Side-chain replacements in a nanobody against translation initiation factor IF-1

The starting design is a 117-residue nanobody modelled against the β-strands and adjoining loops of translation initiation factor IF-1. Every structure and outcome described here comes from computational prediction, and none has been measured.

Target sequence: METENTNINNTNNSQSSNQQSSQKAIRTEGRVLEALPNAFFKVLLDDKREIMGFLSGKMRLNKITILPGDKVTIEMSPYDKDKGRIVYRLK

Starting nanobody: EVQLVESGGGLVQPGRSLTLSCAASGFTVSDNAMGWYRQAPGKQRELVAAIYGGGTVYADSVKGRFTISRDNAKNSIYLQMNSLRPEDTALYYCAALSLDREKENWWGQGTQVTVSS

Folding the sequences together gives this model.
Amino acid sequence: METENTNINNTNNSQSSNQQSSQKAIRTEGRVLEALPNAFFKVLLDDKREIMGFLSGKMRLNKITILPGDKVTIEMSPYDKDKGRIVYRLK
Amino acid sequence: EVQLVESGGGLVQPGRSLTLSCAASGFTVSDNAMGWYRQAPGKQRELVAAIYGGGTVYADSVKGRFTISRDNAKNSIYLQMNSLRPEDTALYYCAALSLDREKENWWGQGTQVTVSS
């Protein structure tokens, strides 16, 4: 089990490193439970984890509204299980 | 340099209360989505509470018992934990969530909360 007590700070990786970030994003599905300001959301993933989701830039530009109860597709980095990017509203 | 330092954990009896604190340096907590997460042995890390702008959210398992708050003058967030139960036993982490899917979040080292009779 994970016993790490480290501060993880990766702000110095501002360069778009295609070698590190070129791995394909993992897509998963979930349901939006609650909304926070600035297009942040609490999302219940299909595997029952509650994570924070944020709206993709494309959806922001297209003025897509996400409401509690909506089913969504979420893109997640394989390196970050604690947040995801909402990329589609499903119905 | 970004740092998040948690404190306030300990051993308590069921039904009692604890307040966790997280002092941040190197960034402004009010400009960021901040949260408390916890990890029990053998389990995945899970969201407990988050605060961003004027809004808060809570995991369903802690609603009505836990309260997240922010003190901008002290650049800190807090977690008031009431009516503690054995299942709340975990290592509790303060986090600042990056808005970039490609970047890692910032995490503290964690503070242990143990609820046992």

Residues are numbered sequentially along each chain, without an antibody numbering scheme. The nanobody's three binding loops, CDR1 to CDR3, meet at a hydrophobic patch: Ala33, Tyr52 and Leu99 rest on target Phe40, and Ala50 and Leu97 on target Met52. CDR3 also reaches target Glu75 and Lys83, while the framework forms salt bridges with target Glu34, Lys42 and Asp82. Each mutant is built from, and compared with, the parent sequence, meaning the best nanobody so far.

Mutant 1. Leu97Ile alters the CDR3 residue lying against target Met52. The mutant scores above the starting design and becomes the parent sequence. Ile97 touches both Phe40 and Met52 of the target, and the pose shifts: binder Val2 and Phe27 meet target Ile8, and the backbone of binder Asp31 bonds to target Asn7, although binder Val57 leaves Met52. Branching closer to the backbone may fit the hydrophobic patch better.

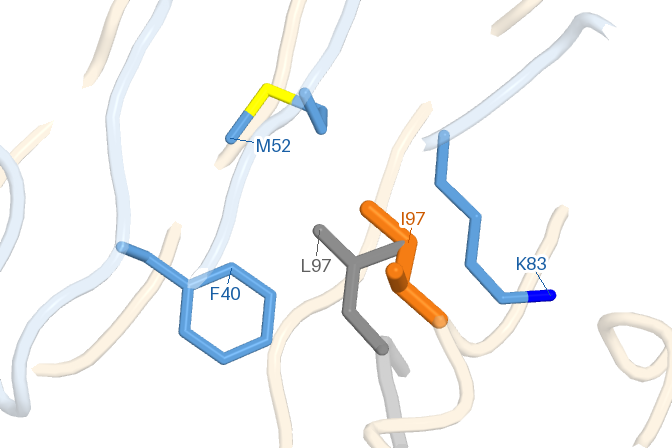
Leu97Ile, with the old side chain in gray, the new one in orange, and target Phe40, Met52 and Lys83 in blue. Only one of the repeated predictions is pictured each time, with dashes for its possible hydrogen bonds; the text goes by what most predictions agree on, which may be fewer bonds.

Mutant 2. Asn105Asp puts an acid in place of a CDR3 amide that hydrogen-bonds to target Lys83. The replacement is predicted to be very harmful, and no reliable binding pose emerges. Although aspartate could pair with lysine, target Asp80 and Asp82 lie nearby and may repel it.

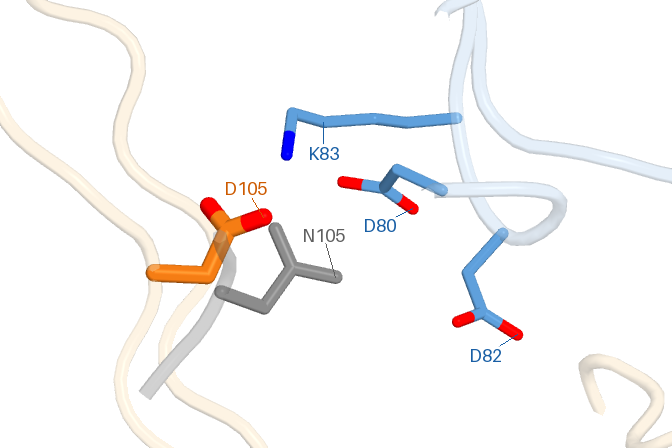
Asn105Asp, laid onto the parent's pose, with target Asp80, Asp82 and Lys83.

Mutant 3. Asp31Thr changes the CDR1 residue whose backbone bonds to target Asn7. This mutant scores below the parent sequence. Thr31 has no lasting contact, and binder Val2, Phe27 and Asn32 all lose target Ile8, though Val57 regains target Met52. The cost probably lies in this wider loosening from the target's N-terminal segment.

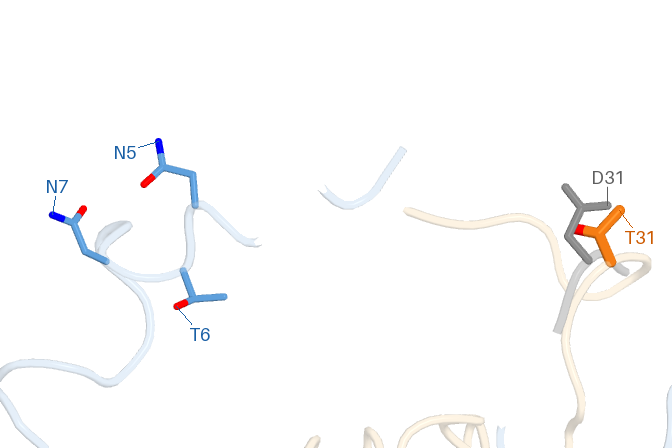
Asp31Thr beside target Asn5, Thr6 and Asn7.

Mutant 4. Ile97His places an imidazole ring where isoleucine contacts target Phe40 and Met52. It scores far below the parent sequence and cannot be placed on the target with confidence. A flat, polar ring is probably a poor match for this hydrophobic surface.

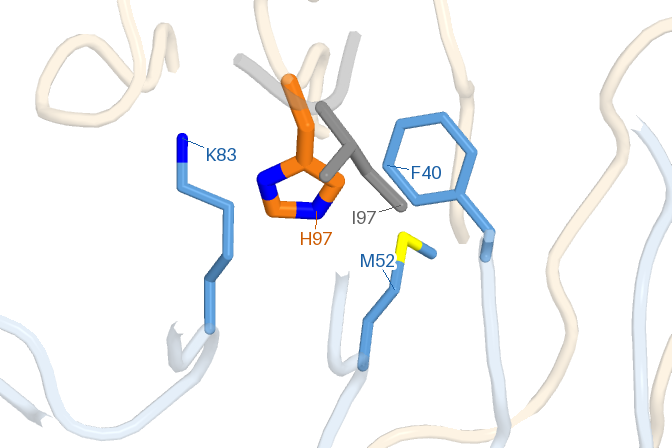
Ile97His with target Phe40, Met52 and Lys83.

Mutant 5. Tyr52Gly, Arg101Ile and Trp106Tyr are made together. Tyr52 covers target Leu36, Asn38 and Phe40, Arg101 forms a salt bridge with target Glu75 beside Arg85, and Trp106 rests on target Ile8. The combination is predicted to be very harmful, leaving no dependable pose. Removing the side chain at position 52 is a plausible cause, but the three effects cannot be separated.

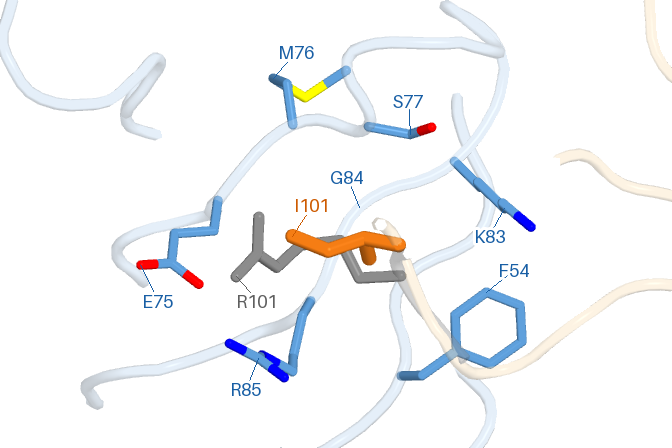
Arg101Ile among target Phe54, Glu75, Met76 and Arg85.

Mutant 6. Ala50Trp and Tyr52Trp enlarge two CDR2 residues, the first touching target Met52 and the second target Leu36, Asn38 and Phe40. The pair scores far below the parent sequence. No convincing complex forms, perhaps because two indole rings overfill the space above these strands.

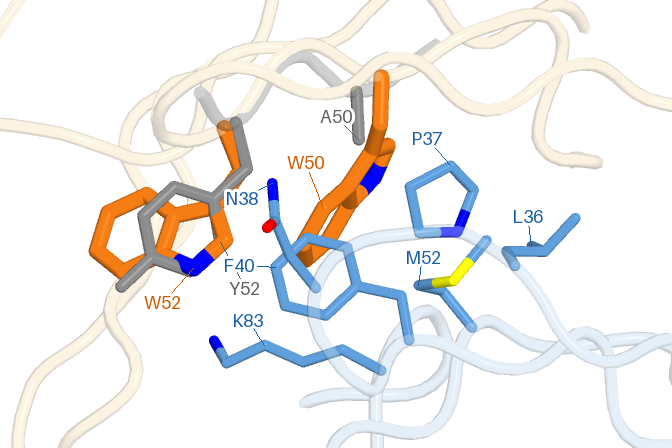
Ala50Trp and Tyr52Trp facing target Leu36, Asn38, Phe40 and Met52.

Mutant 7. Val57Asp changes a residue lying on target Glu34, Leu36 and Lys42, and Ile97Gln changes the contact with target Phe40 and Met52. Together they are predicted to be strongly harmful, and the pose becomes uncertain. Both trade hydrophobic packing for polar groups, and Asp57 could also repel target Glu34, so either may be responsible.

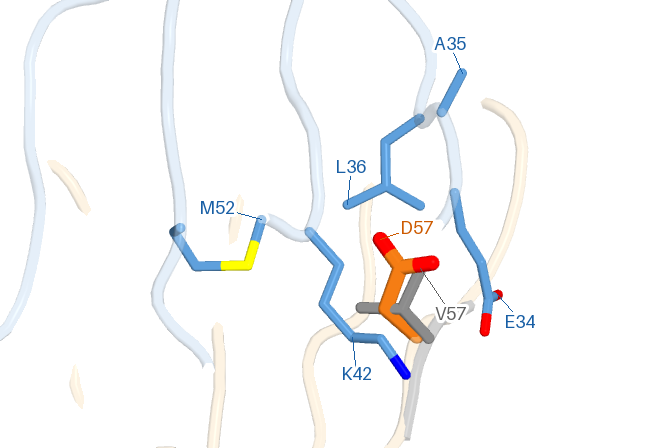
Val57Asp, laid onto the parent's pose, near target Glu34, Leu36 and Lys42.

Mutant 8. Gly53Asn, Lys103Leu and Asn105Ser come as a set. Gly53 only grazes target Pro37, whereas Asn105 and the backbone of Lys103 both hydrogen-bond to target Lys83. The mutant scores far below the parent sequence, with no well-defined pose. Serine may be too short to keep the asparagine's bond, though the other replacements could contribute.

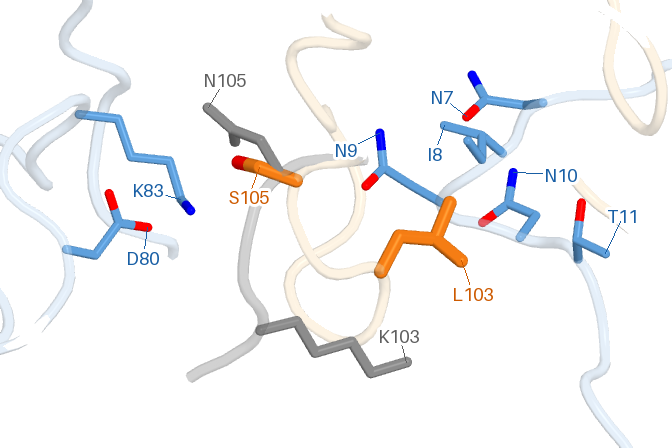
Lys103Leu and Asn105Ser, laid onto the parent's pose, with target Asn7 to Thr11, Asp80 and Lys83.

Mutant 9. Gly26Thr, Ala59Lys and Arg101Asp alter one residue in each loop. Gly26 has no regular partner, Ala59 brushes target Lys42 and Glu50, and Arg101 pairs with target Glu75. The set is predicted to be very harmful, and no trustworthy pose is found. Repulsion is one possible reason, since Asp101 would lie near target Glu75 and Lys59 near target Lys42.

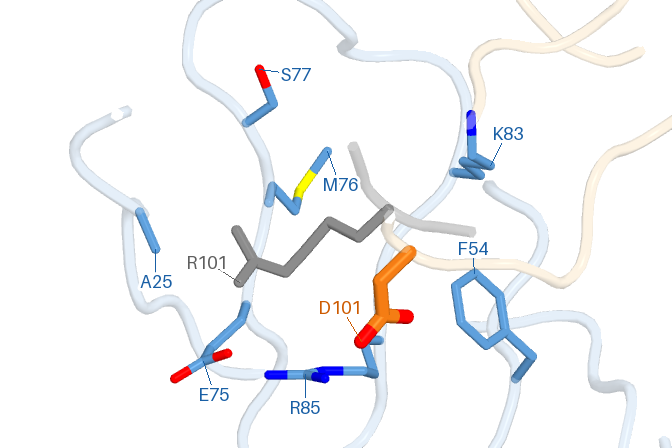
Arg101Asp, laid onto the parent's pose, among target Phe54, Glu75 and Arg85.

Mutant 10. Gly55Ser adds a small side chain where CDR2 skims target Leu36 and Pro37. It scores below the parent sequence. Binder Ser55 and Tyr52 now both pack against target Pro37, but framework Tyr37 loses target Asp82. The local contacts do not explain the decline; the loop may depend on glycine's backbone freedom.

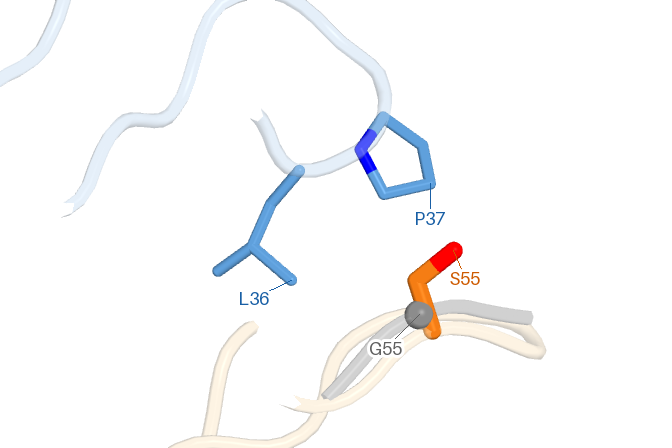
Gly55Ser next to target Leu36 and Pro37.

Mutant 11. Asp31Ser, Ala33Leu and Tyr52Leu are combined. The Asp31 backbone bonds to target Asn7, Ala33 touches target Phe40, and Tyr52 lies on target Leu36 and Phe40 while hydrogen-bonding to Asn38. The mutant scores above the parent sequence and takes its place. Leu33 spans target Phe40 and Met52, taking over the latter contact from binder Ala50. Leu52 still packs on target Asn38 and Phe40, while Ser31 has no steady partner. Aliphatic coverage of the patch may outweigh the lost hydrogen bonds, but no single replacement can be credited.

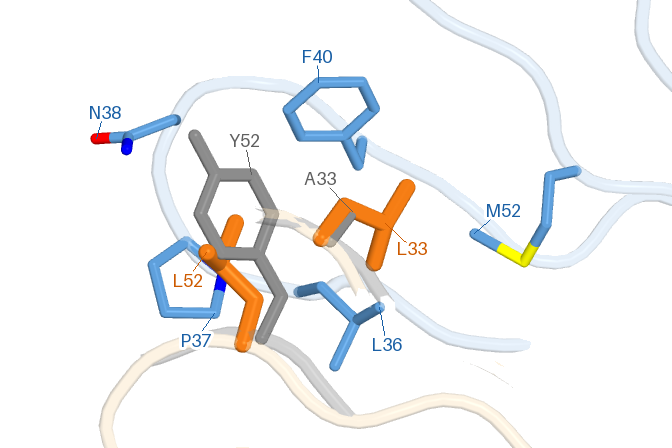
Ala33Leu and Tyr52Leu against target Asn38, Phe40 and Met52.

Mutant 12. Glu102Ser shortens and neutralizes a CDR3 residue in only glancing contact with target Ser17 and Ser21. The replacement is predicted to be very harmful, and the nanobody has no settled pose. Such faint contacts cannot account for this; an effect on loop shape or charge balance is possible.

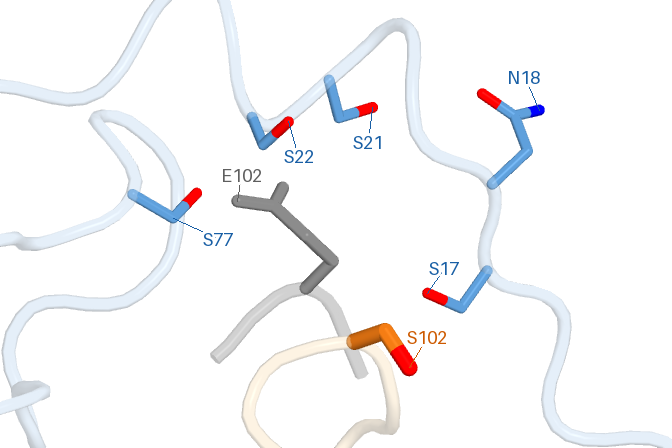
Glu102Ser, laid onto the parent's pose, near target Ser17, Ser21 and Ser77.

Mutant 13. Asn32Ile, Thr56Tyr and Ala59Arg are introduced together. Asn32 sits against target Ile8, Thr56 lightly touches target Glu34 and Leu36, and Ala59 just reaches target Glu50. The result scores far below the parent sequence and lacks a reliable pose. Losing the amide at position 32 may disturb CDR1, or the larger side chains may crowd CDR2.

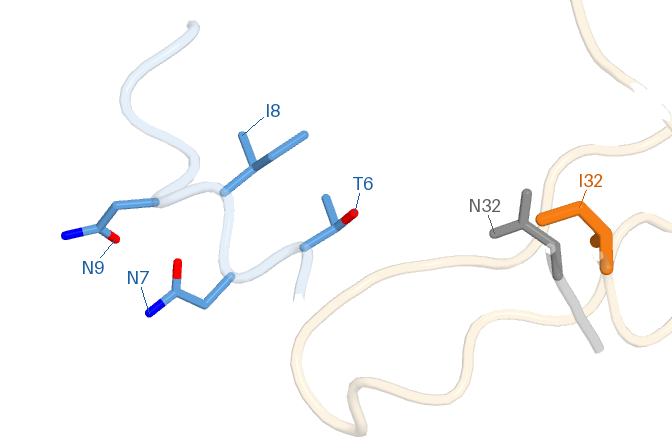
Asn32Ile beside target Thr6, Asn7, Ile8 and Asn9.

Mutant 14. The replacements are Tyr58Ile, Ile97Asp and Trp106Ser. Tyr58 bonds through its backbone to target Lys42, Ile97 now only brushes target Met52 and Lys83, and Trp106 lies on target Ile8 and Asn13. They are predicted to be severely harmful, with no credible complex. A charge beside the hydrophobic patch and the loss of a large ring are both plausible causes.

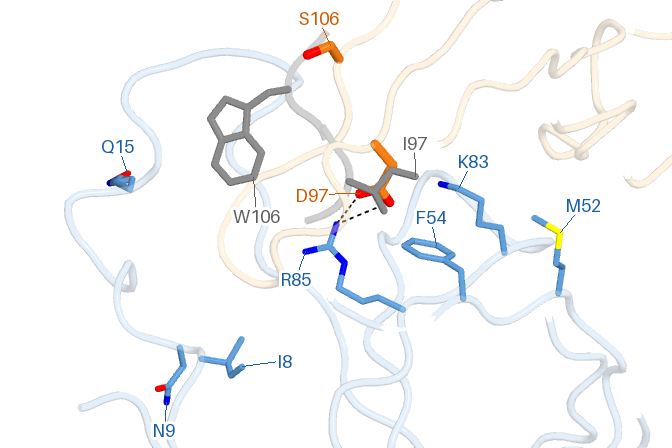
Ile97Asp and Trp106Ser with target Ile8, Met52 and Lys83.

Mutant 15. Arg101Ile and Glu102Tyr change adjacent CDR3 residues. Arg101 touches target Met76 and pairs with Glu75, close to the target's positive Arg85, while Glu102 grazes target Ser17 and Ser21. This mutant scores far above the parent sequence and is carried forward. Ile101 nestles among target Phe54, Glu75, Met76, Gly84 and Arg85. Tyr102 packs on target Gln23 and Ser77 and hydrogen-bonds to the Gln23 backbone. The backbones of binder Thr28 and Ile97 also gain bonds to target Thr6 and Asn9, respectively. Broader packing and relief of repulsion probably repay the lost salt bridge, though the credit belongs to the pair. Arg101Ile also appears in mutant 5, which shows how little a combined result says about one member.

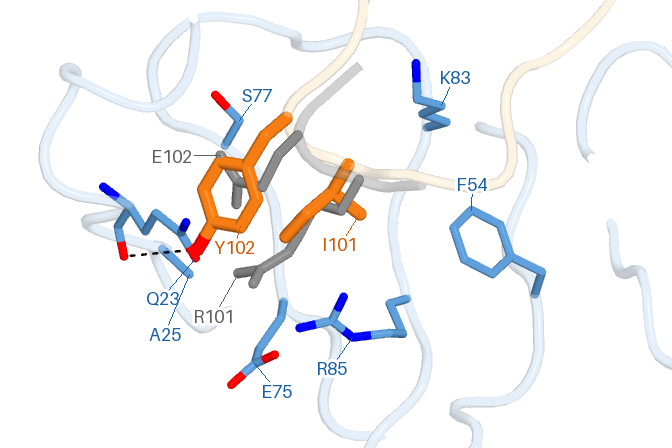
Arg101Ile and Glu102Tyr among target Gln23, Phe54, Glu75, Ser77 and Arg85.

Mutant 16. Leu99Tyr is paired with Lys103Glu. Leu99 contacts target Asn9, Phe40 and Phe54, while Lys103 rests on target Gln15 and bonds through its backbone to target Lys83. The pair is predicted to be very harmful. In a shifted pose, Tyr99 keeps only Phe54 and Glu103 only the backbone bond. The framework gains target Asp80 and Lys81, but CDR1 loses contacts with target Thr6 and Ile8. Either the larger ring or the reversed charge could drive this movement.

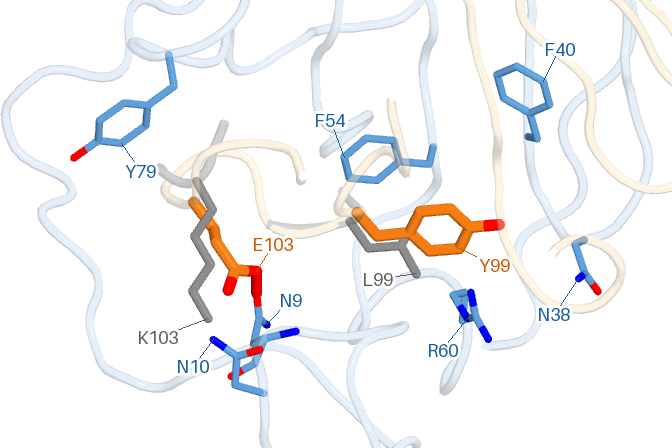
Leu99Tyr and Lys103Glu with target Asn9, Phe40, Phe54 and Tyr79.

Mutant 17. Leu99Tyr now accompanies Leu33Ala, which trims the side chain spanning target Phe40 and Met52. The pair is predicted to be harmless, scoring about level with the parent sequence, which is retained. Tyr99 preserves leucine's contacts with target Asn9, Phe40 and Phe54, Ala33 still touches Phe40, and binder Ala50 returns to target Met52. Tyrosine can evidently fit here, which suggests, without proving, that Lys103Glu is the main liability in mutant 16.

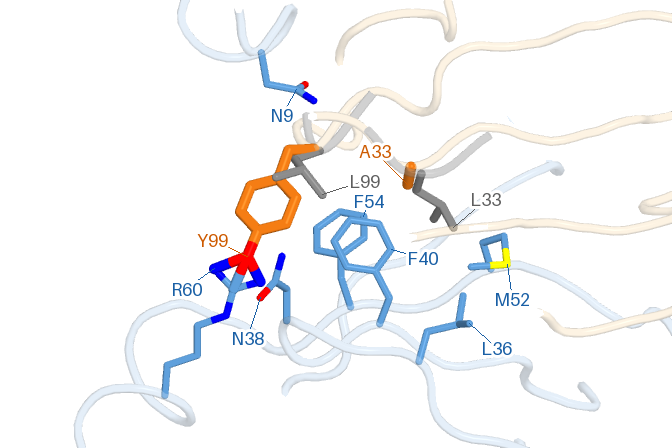
Leu33Ala and Leu99Tyr against target Asn9, Phe40, Met52 and Phe54.

Mutant 18. Thr28Val, Ser31Tyr and Tyr102Asp are made together. Thr28 hydrogen-bonds to the target backbone at Glu4 and Thr6, Ser31 skims target Asn5 to Asn7, and Tyr102 lies on target Gln23 and Ser77. The mutant scores far below the parent sequence. Tyr31 reaches target Thr6, but Val28 and Asp102 make only faint contacts. The pose shifts, breaking the salt bridge from binder Arg45 to target Asp82. Losing both the threonine hydroxyl and the ring at position 102 probably loosens two anchors at once.

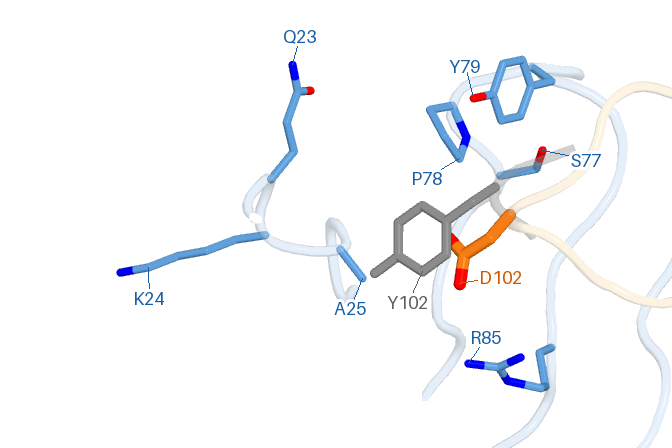
Tyr102Asp near target Gln23, Ser77, Pro78 and Tyr79.

The best design overall is mutant 15, which carries Asp31Ser, Ala33Leu, Tyr52Leu, Leu97Ile, Arg101Ile and Glu102Tyr. It scores far above the starting design, and its interface is predicted with confidence.

Final nanobody: EVQLVESGGGLVQPGRSLTLSCAASGFTVSSNLMGWYRQAPGKQRELVAAILGGGTVYADSVKGRFTISRDNAKNSIYLQMNSLRPEDTALYYCAAISLDIYKENWWGQGTQVTVSS

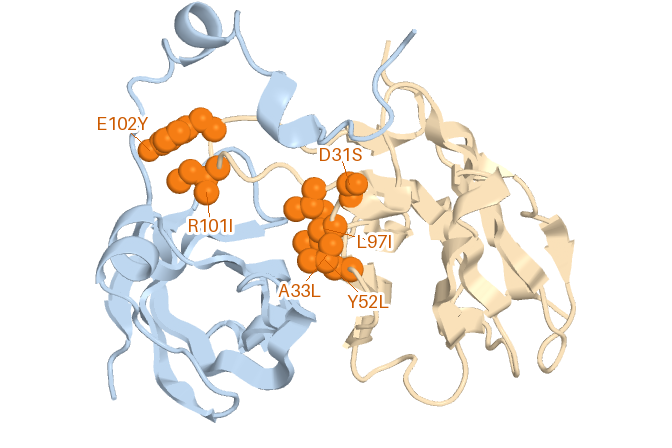
The final complex, with the target in pale blue, the nanobody in pale orange and the side chains that differ from the start as orange spheres.

Against IF-1, the predictions favor a binder that covers target Phe40, Met52 and Phe54 with hydrophobic side chains. Isoleucine is preferred at binder position 97 and leucine serves at 33, 52 and 99, although Ala33 with Tyr99 does about as well. Binder Ile101 and Tyr102, as a pair, extend the packing toward target Met76, Ser77 and Gln23 and are strongly favored over the original charged residues.

Around this core, the favored design keeps its polar anchors. Binder Thr28 and Asn32 bond to the target's N-terminal backbone, and Asn105 and the Lys103 backbone to target Lys83. Framework Arg45, Asp60 and Lys63 pair with target Asp82, Lys42 and Glu34, respectively, while binder Val2, Phe27 and Trp106 gather around target Ile8.

Single replacements argue against binder His97, Asp105, Thr31 and Ser55, and against Ser102 beside Arg101. With less certainty, since they come from combined replacements, the predictions also disfavor other polar residues at 97, acids at 57, 101 and 103, aspartate at 102, glycine at 52, and paired tryptophans at 50 and 52.